Shaping a Minibinder for Cupriavidus Hemerythrin

How does a small helical protein grip a surface where oily side chains lie among charged ones? This site on hemerythrin from Cupriavidus offers isoleucine, proline and phenylalanine alongside glutamate, histidine and arginine. A binder must cover the nonpolar groups while leaving the polar ones with water or a partner.

Target sequence: MDHGVQTAPTRRRDNGRAMLPNTTTIPSFDSPIELLIACHDKIRRFASLCGRLAEHTARHGADDQARTAAAGIVRYFTVAAPLHHDDEEQDLFPALRALGDEALTSAMRALEHDHDALDALWDQARPWLEAVQQGSAGAAPQALAQFAAAYLRHVEREEHEIFPFAIRLPESTLQAIGQRMAQRRGG

Starting binder, 90 residues: MTIRQKALKLFRSVLKRLTKAVKKAKKQRKAAKKAGGAAGKAEARKLQRKIRYLNFHRRMILKFITRAKFKSDAEVQGVYNTAKSAYPPQ

Predicted complex (target, then binder):
Amino acid sequence: MDHGVQTAPTRRRDNGRAMLPNTTTIPSFDSPIELLIACHDKIRRFASLCGRLAEHTARHGADDQARTAAAGIVRYFTVAAPLHHDDEEQDLFPALRALGDEALTSAMRALEHDHDALDALWDQARPWLEAVQQGSAGAAPQALAQFAAAYLRHVEREEHEIFPFAIRLPESTLQAIGQRMAQRRGG
Amino acid sequence: MTIRQKALKLFRSVLKRLTKAVKKAKKQRKAAKKAGGAAGKAEARKLQRKIRYLNFHRRMILKFITRAKFKSDAEVQGVYNTAKSAYPPQ
Repeated sequence: MDHGVQTAPTRRRDNGRAMLPNTTTIPSFDSPIELLIACHDKIRRFASLCGRLAEHTARHGADDQARTAAAGIVRYFTVAAPLHHDDEEQDLFPALRALGDEALTSAMRALEHDHDALDALWDQARPWLEAVQQGSAGAAPQALAQFAAAYLRHVEREEHEIFPFAIRLPESTLQAIGQRMAQRRGG
Repeated sequence: MTIRQKALKLFRSVLKRLTKAVKKAKKQRKAAKKAGGAAGKAEARKLQRKIRYLNFHRRMILKFITRAKFKSDAEVQGVYNTAKSAYPPQ
């Protein structure tokens, strides 16, 4: 469900998902890069919540607040974050790779490698989060903090070393990327 | 020069070039609005999107400038290489 400021779009109701913008509502961020950064801001928020949840459960156990936070973290990184990953891997990176820039190609290769490391850390952290959802509070694994920190470094590197190159893409290419991002989410 | 000094010099140069591009786009938008009609309105909307996009890049460069002192030399080198390639001289 689209709970953000942008719950506006006209639409389509099949209530396992947020109301998604159509292509005419994407221009509230005149660039798909701004939308990707908004996703990075959500990643930062949920990464911060991981740390706060670990501290909270150490003091209070898996109370209702902890269970709600754990559920949100699991949903975000199993549903929303993969869509963000697909936006980059299926749409943005191929367009940028066509620019032929050596530094950019090297940075994208390193960031693609990071995705495997993030997946491995998530697999190690997720069982603890699911246990918290069920009311069980063991010590948070070190992998949870490692996952959060690695993701923060990952998105920062994308913003610093990848996203500036979008200025070299034609407007029509950026618009097509934004359209495919919207289609991936149902339109 | 240190990499940090080189990077800041580059970032300020890029910011100046982006600012000039924004001013040029604003002048073009004004001319499109004066020309009027469906074509002039469409061109003005396209230029407004370009202006917003260029300003977004100006904000990114400003972040690089303000954050450079908190980054390692290796991190600064990476951002320098990116900016040099992504924002070539006009």

Every structure and every effect on binding described here is a computed prediction, not a measurement. Each variant makes one substitution in the template, the best design so far.

Q: Binder Gly78, in helix 3, has no lasting contact with the target. Should we expect Gly78 to Arg to bind worse than the template?

A: Yes, it is predicted to bind worse. The arginine forms a salt bridge with target Glu161 but also lies against target Arg157, so repulsion may outweigh the attraction. Glycine stays.

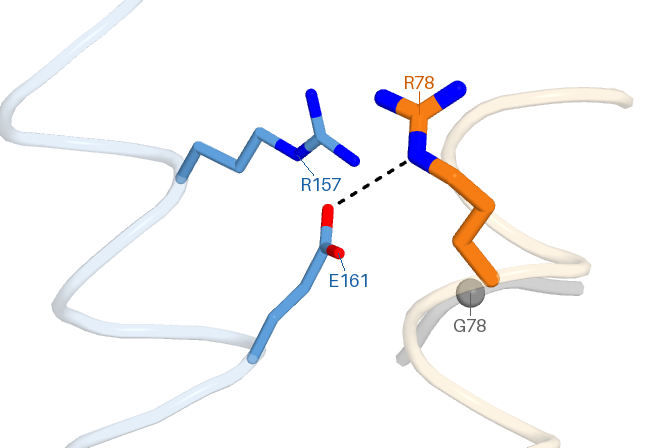
Gly78 to Arg, with the old residue in gray, the new one in orange, and target Arg157 and Glu161 in blue. Throughout, dashed lines are the polar contacts of just the one model drawn; only those that persist from model to model count as bonds in the text.

Q: Binder His57, in helix 2, rests on target Pro164 and Ile167. Does His57 to Tyr strengthen the binder's hold?

A: No, predicted binding gets much weaker. Tyrosine keeps those partners, reaches target Ala166 and hydrogen bonds to the Ile167 backbone, while binder Thr82 loses target Pro164. The longer side chain may disturb nearby packing, though the contacts hardly explain so large a drop.

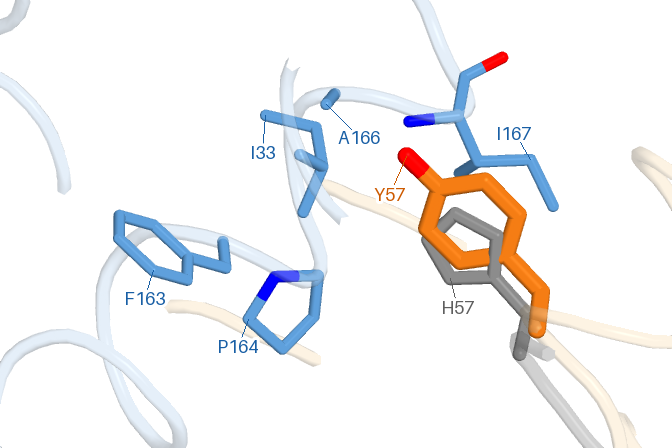
His57 to Tyr, with target Pro164, Ala166 and Ile167.

Q: Take that same histidine, against target Pro164 and Ile167. Does His57 to Met help or hurt?

A: It hurts predicted binding. Methionine keeps only Pro164, the binder shifts, and binder Tyr53 loses its hydrogen bonds to the target backbone. A flexible chain may locate the helix less well than a compact ring.

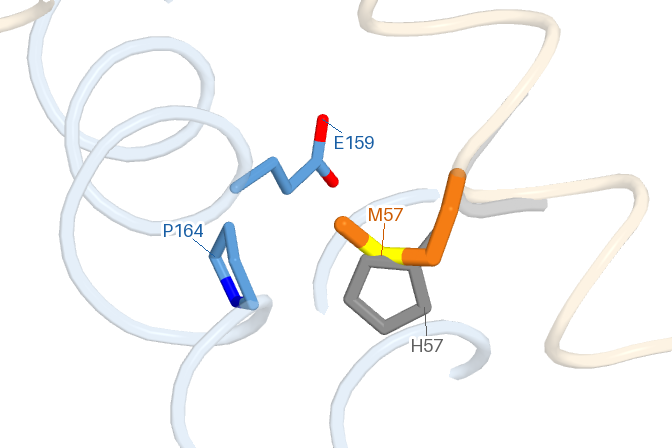
His57 to Met near target Glu159 and Pro164, with the old binder laid onto the new pose.

Q: Binder Arg67, in helix 2, only grazes target His160. Is the Arg67 to Ile variant worse at binding than the template?

A: No, it is predicted to be better, and it becomes the template. Isoleucine settles against His160, binder Thr82 hydrogen bonds to that residue's backbone, and binder Met60 meets target Phe163. Closer packing seems to outweigh a lost salt bridge between binder Lys71 and target Glu156.

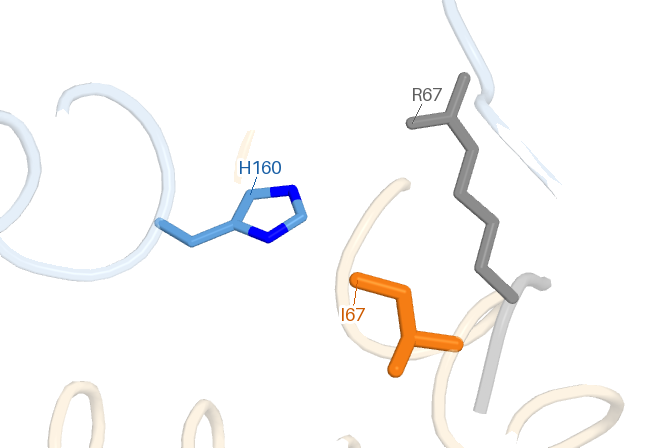
Arg67 to Ile beside target His160, with the old binder laid onto the new pose.

Q: Binder Ser85, in helix 3, lies against target Phe165. Does Ser85 to Ala strengthen binding?

A: No, computed binding stays about the same, and serine remains. Alanine touches the same ring, which suggests that the hydroxyl contributes little.

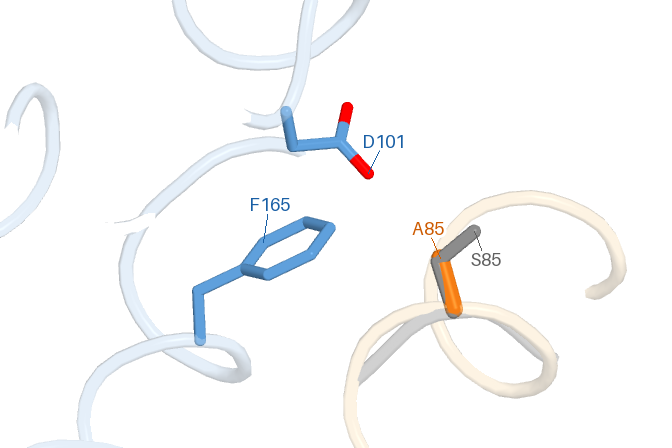
Ser85 to Ala, with target Asp101 and Phe165.

Q: Binder Tyr87, in the loop after helix 3, covers target Pro164 and Ile167. Weaker or stronger: the binder with Tyr87 to Val?

A: Much weaker, by prediction. Valine makes no steady contact with the target, probably because it is too short to reach this nonpolar patch.

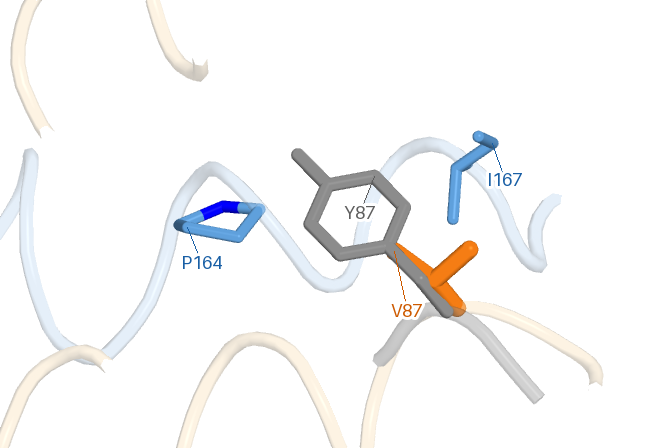
Tyr87 to Val, with target Pro164 and Ile167.

Q: Binder Phe64, in helix 2, sits against target His160 and Pro164. Should Phe64 to Leu bind worse than the template?

A: Yes, far worse in the prediction. Leucine merely brushes His160, and binder Thr82 loses both its hydrogen bond there and its contact with Pro164. The broad ring apparently fills a space that leucine cannot.

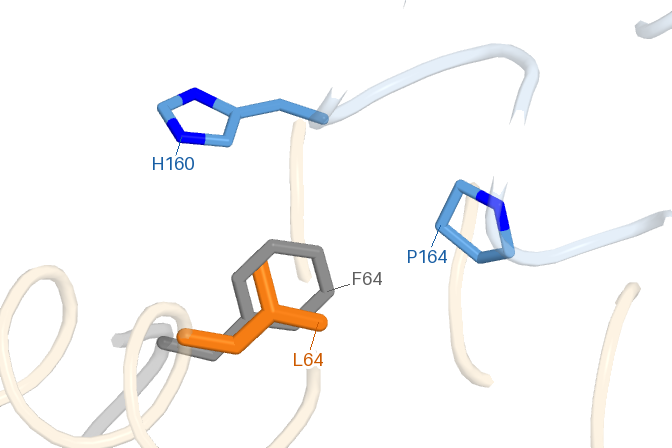
Phe64 to Leu, with target His160 and Pro164.

Q: Binder Ala86, in helix 3, touches target Pro164 and Phe165. Does Ala86 to Tyr tighten the hold?

A: No, modelled binding gets much weaker. The binder can no longer be placed reliably, so its contacts are unknown. The ring may simply have no room.

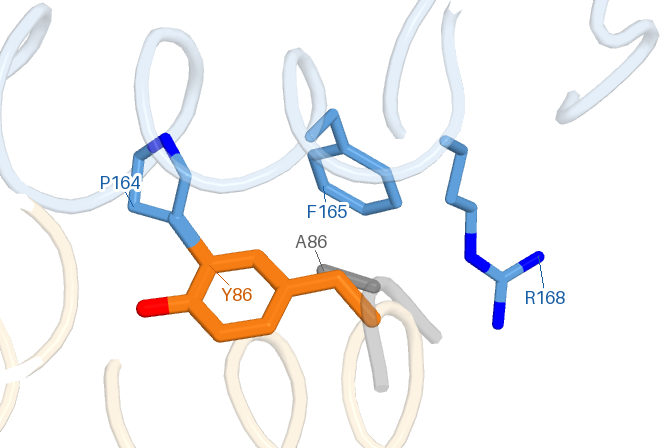
Ala86 to Tyr, with target Pro164, Phe165 and Arg168.

Q: Leucine is nonpolar, like the alanine facing target Pro164 and Phe165. Does Ala86 to Leu help or hurt?

A: It is predicted to hurt badly, and again the pose is uncertain. Matching the oily character of the surface seems insufficient when the side chain grows.

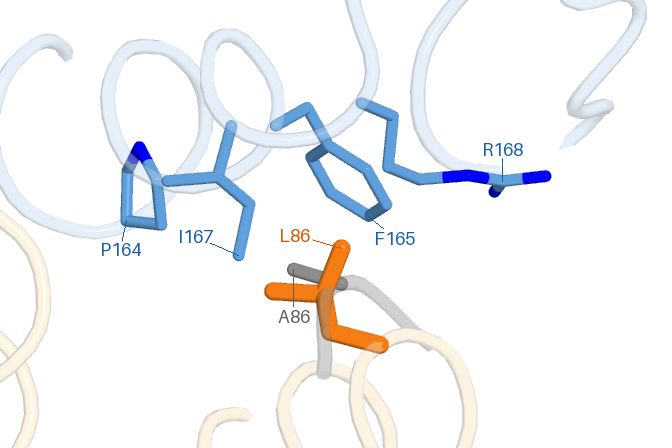
Ala86 to Leu, with target Pro164, Phe165, Ile167 and Arg168.

Q: Return to binder Ser85, on target Phe165. Is the Ser85 to Trp variant worse at binding than the template?

A: Yes, it is expected to be far worse. Tryptophan still meets Phe165, and its backbone hydrogen bonds to target Arg168. These contacts do not explain the loss, although the tolerance for alanine points toward bulk.

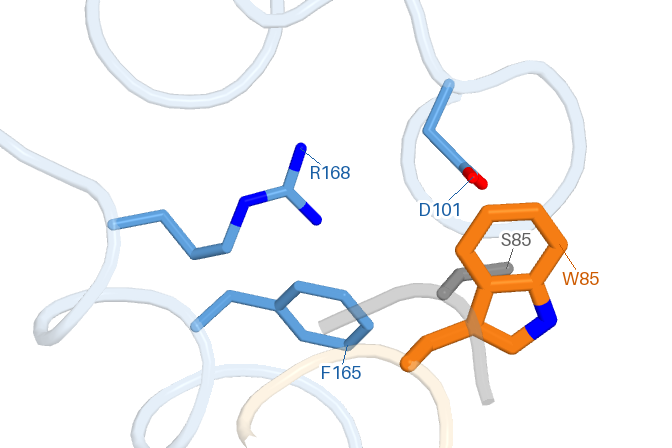
Ser85 to Trp, with target Asp101, Phe165 and Arg168.

Q: Suppose a polar ring replaces the binder's methyl group against target Pro164 and Phe165. Does Ala86 to His strengthen binding?

A: No, predicted binding gets far weaker, and no trustworthy arrangement of the complex emerges. As with tyrosine and leucine, crowding is the likely cause.

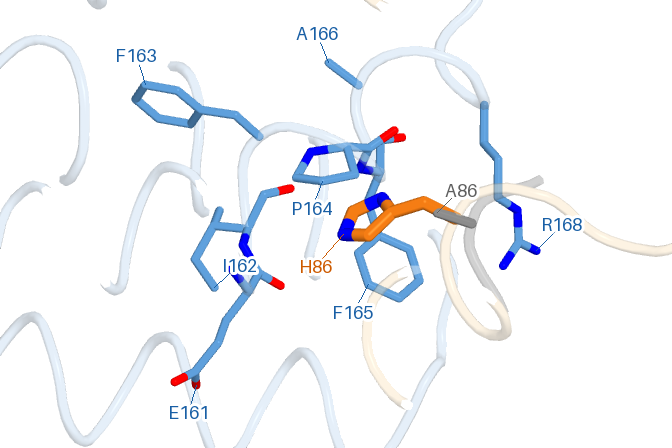
Ala86 to His, laid onto the earlier design's pose, near target Pro164, Phe165 and Arg168.

Q: Binder Tyr53, in helix 2, hydrogen bonds to the backbone of target Ala166 and Ile167 and leans on Ile167 and Leu174. Weaker or stronger: the binder with Tyr53 to Leu?

A: Stronger, by prediction, and this becomes the template. Leucine only skims target Ile33 and Leu174, but binder His57 now hydrogen bonds to the Ile167 backbone. Binder Arg49 reaches target Gln175, and binder Met60 trades target Phe163 for Glu159. The smaller side chain may let its neighbors seat better.

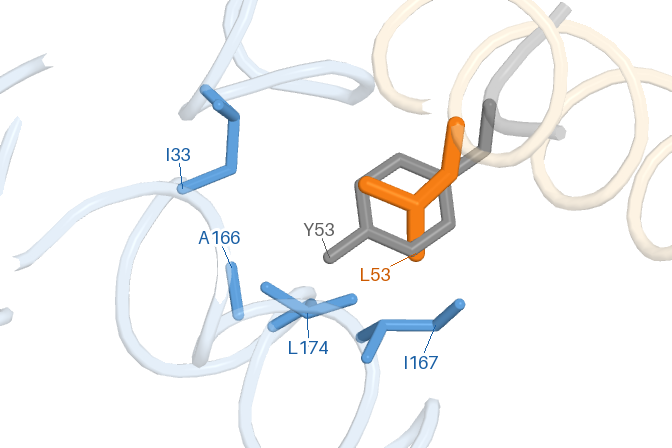
Tyr53 to Leu, with target Ile33, Ala166, Ile167 and Leu174.

Q: In this template, binder Ser85 still touches target Phe165. Should Ser85 to Ala now bind worse?

A: No, the prediction is again about the same, so serine stays. Alanine preserves the Phe165 contact, while binder Arg52 slips off target Glu34 at little apparent cost.

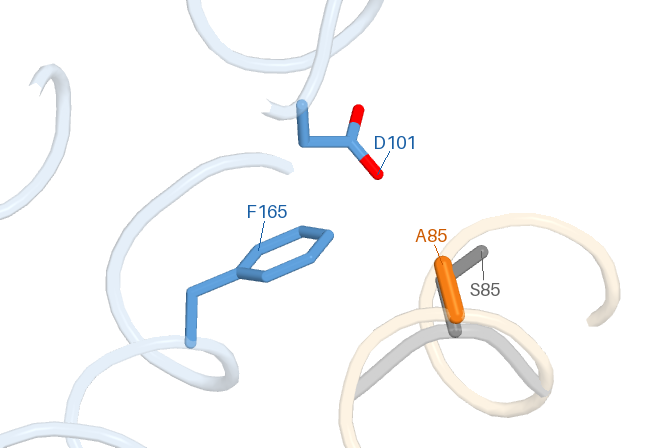
Ser85 to Ala beside target Asp101 and Phe165.

Q: Now put a charge where binder Ala86 meets target Pro164 and Phe165. Does Ala86 to Asp strengthen the hold?

A: No, computed binding gets much weaker, with no dependable pose. Aspartate probably adds the cost of burying a charge to that of extra size.

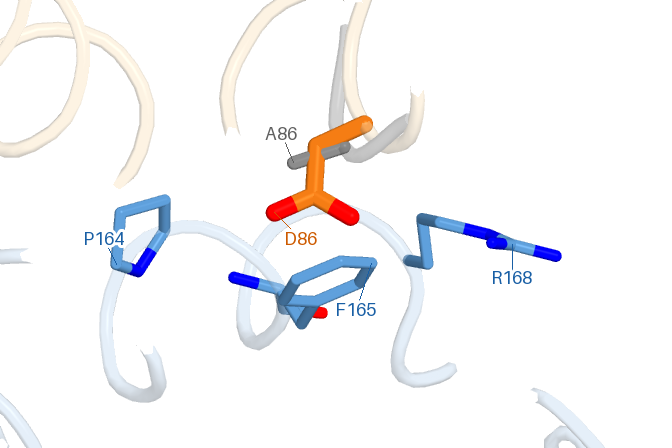
Ala86 to Asp, laid onto the earlier design's pose, with target Pro164, Phe165 and Arg168.

Q: Binder Phe56, in helix 2, presses against target Ile33, Ile37 and Phe163. Does Phe56 to Thr help or hurt?

A: It helps predicted binding and joins the template. Threonine makes only glancing contact with target Ile33, Glu34 and Ile37. Binder Arg58 and Arg59 now reach target Leu20, binder Met60 exchanges target Glu159 for Ile37, and binder Arg52 loses its packing against Glu34. Removing the ring perhaps lets the helix lie more favorably.

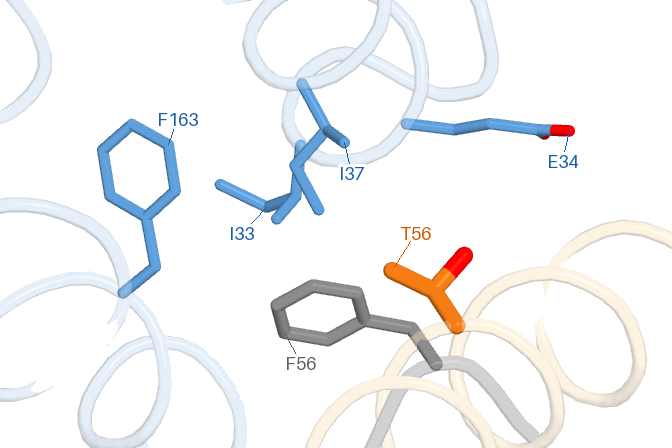
Phe56 to Thr, with target Ile33, Glu34, Ile37 and Phe163.

Q: Binder Tyr87 still covers target Pro164 and Ile167. Is the Tyr87 to Ile variant worse at binding than the template?

A: No, they are predicted to be comparable, and tyrosine stays. Isoleucine lightly touches both partners. Binder His57 gains target Ala166 and a hydrogen bond to the Pro164 backbone, while binder Met60 leaves target Ile37. Slightly greater reach than valine may suffice, but the template has also changed since that variant.

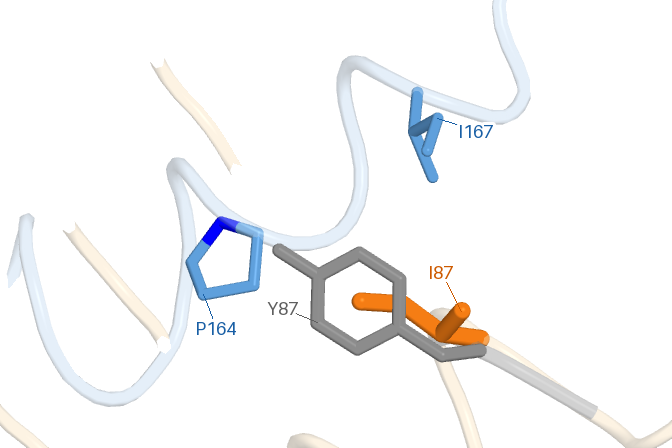
Tyr87 to Ile, with target Pro164 and Ile167.

Q: Binder His57 now rests on target Pro164 and Ile167 and hydrogen bonds to the latter's backbone. Does His57 to Phe strengthen binding?

A: No, modelled binding stays about the same, and histidine is kept. Phenylalanine gives up the hydrogen bond but covers target Pro164, Ala166 and Ile167. Binder Thr82 gains target Phe165, while binder arginines lose target Leu20 and Gln175. A compact ring may be what matters, though tyrosine and methionine are judged on a different template.

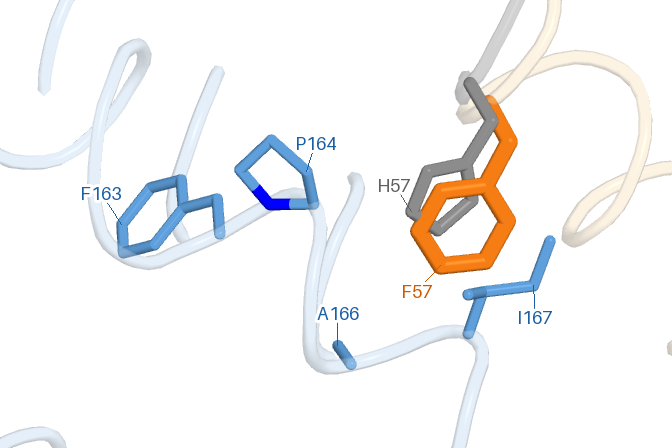
His57 to Phe, with target Phe163, Pro164, Ala166 and Ile167.

The best design carries Arg67 to Ile, Tyr53 to Leu and Phe56 to Thr, and it is predicted to bind far better than the start, with a confidently modelled interface.

Final sequence: MTIRQKALKLFRSVLKRLTKAVKKAKKQRKAAKKAGGAAGKAEARKLQRKIRLLNTHRRMILKFITIAKFKSDAEVQGVYNTAKSAYPPQ

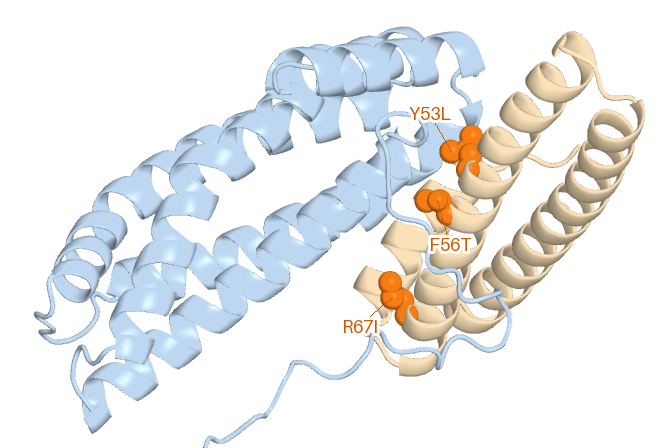
The final complex, with the target in pale blue, the binder in pale orange and the side chains that differ from the start as orange spheres.

So what does this target want? The predictions favor close packing along its stretch from His160 to Ile167, centered on Pro164. On the binder, that means an aromatic ring at 64, nonpolar isoleucine at 67, histidine or phenylalanine at 57, and a side chain at 87 that reaches the surface, such as tyrosine or isoleucine. Binder Met60 and Thr82 add contacts here, while binder Arg49 and Arg52 form salt bridges with target Glu171 and Glu34, respectively, although no variant tests these four directly.

Elsewhere the predictions favor restraint in the binder: alanine at 86, serine or alanine at 85, and leucine at 53 and threonine at 56 in place of large aromatics. They argue against enlarging 86, putting tryptophan at 85, shrinking 87 to valine, losing the ring at 64, using tyrosine or methionine at 57, or placing arginine at 78 beside the target's own Arg157.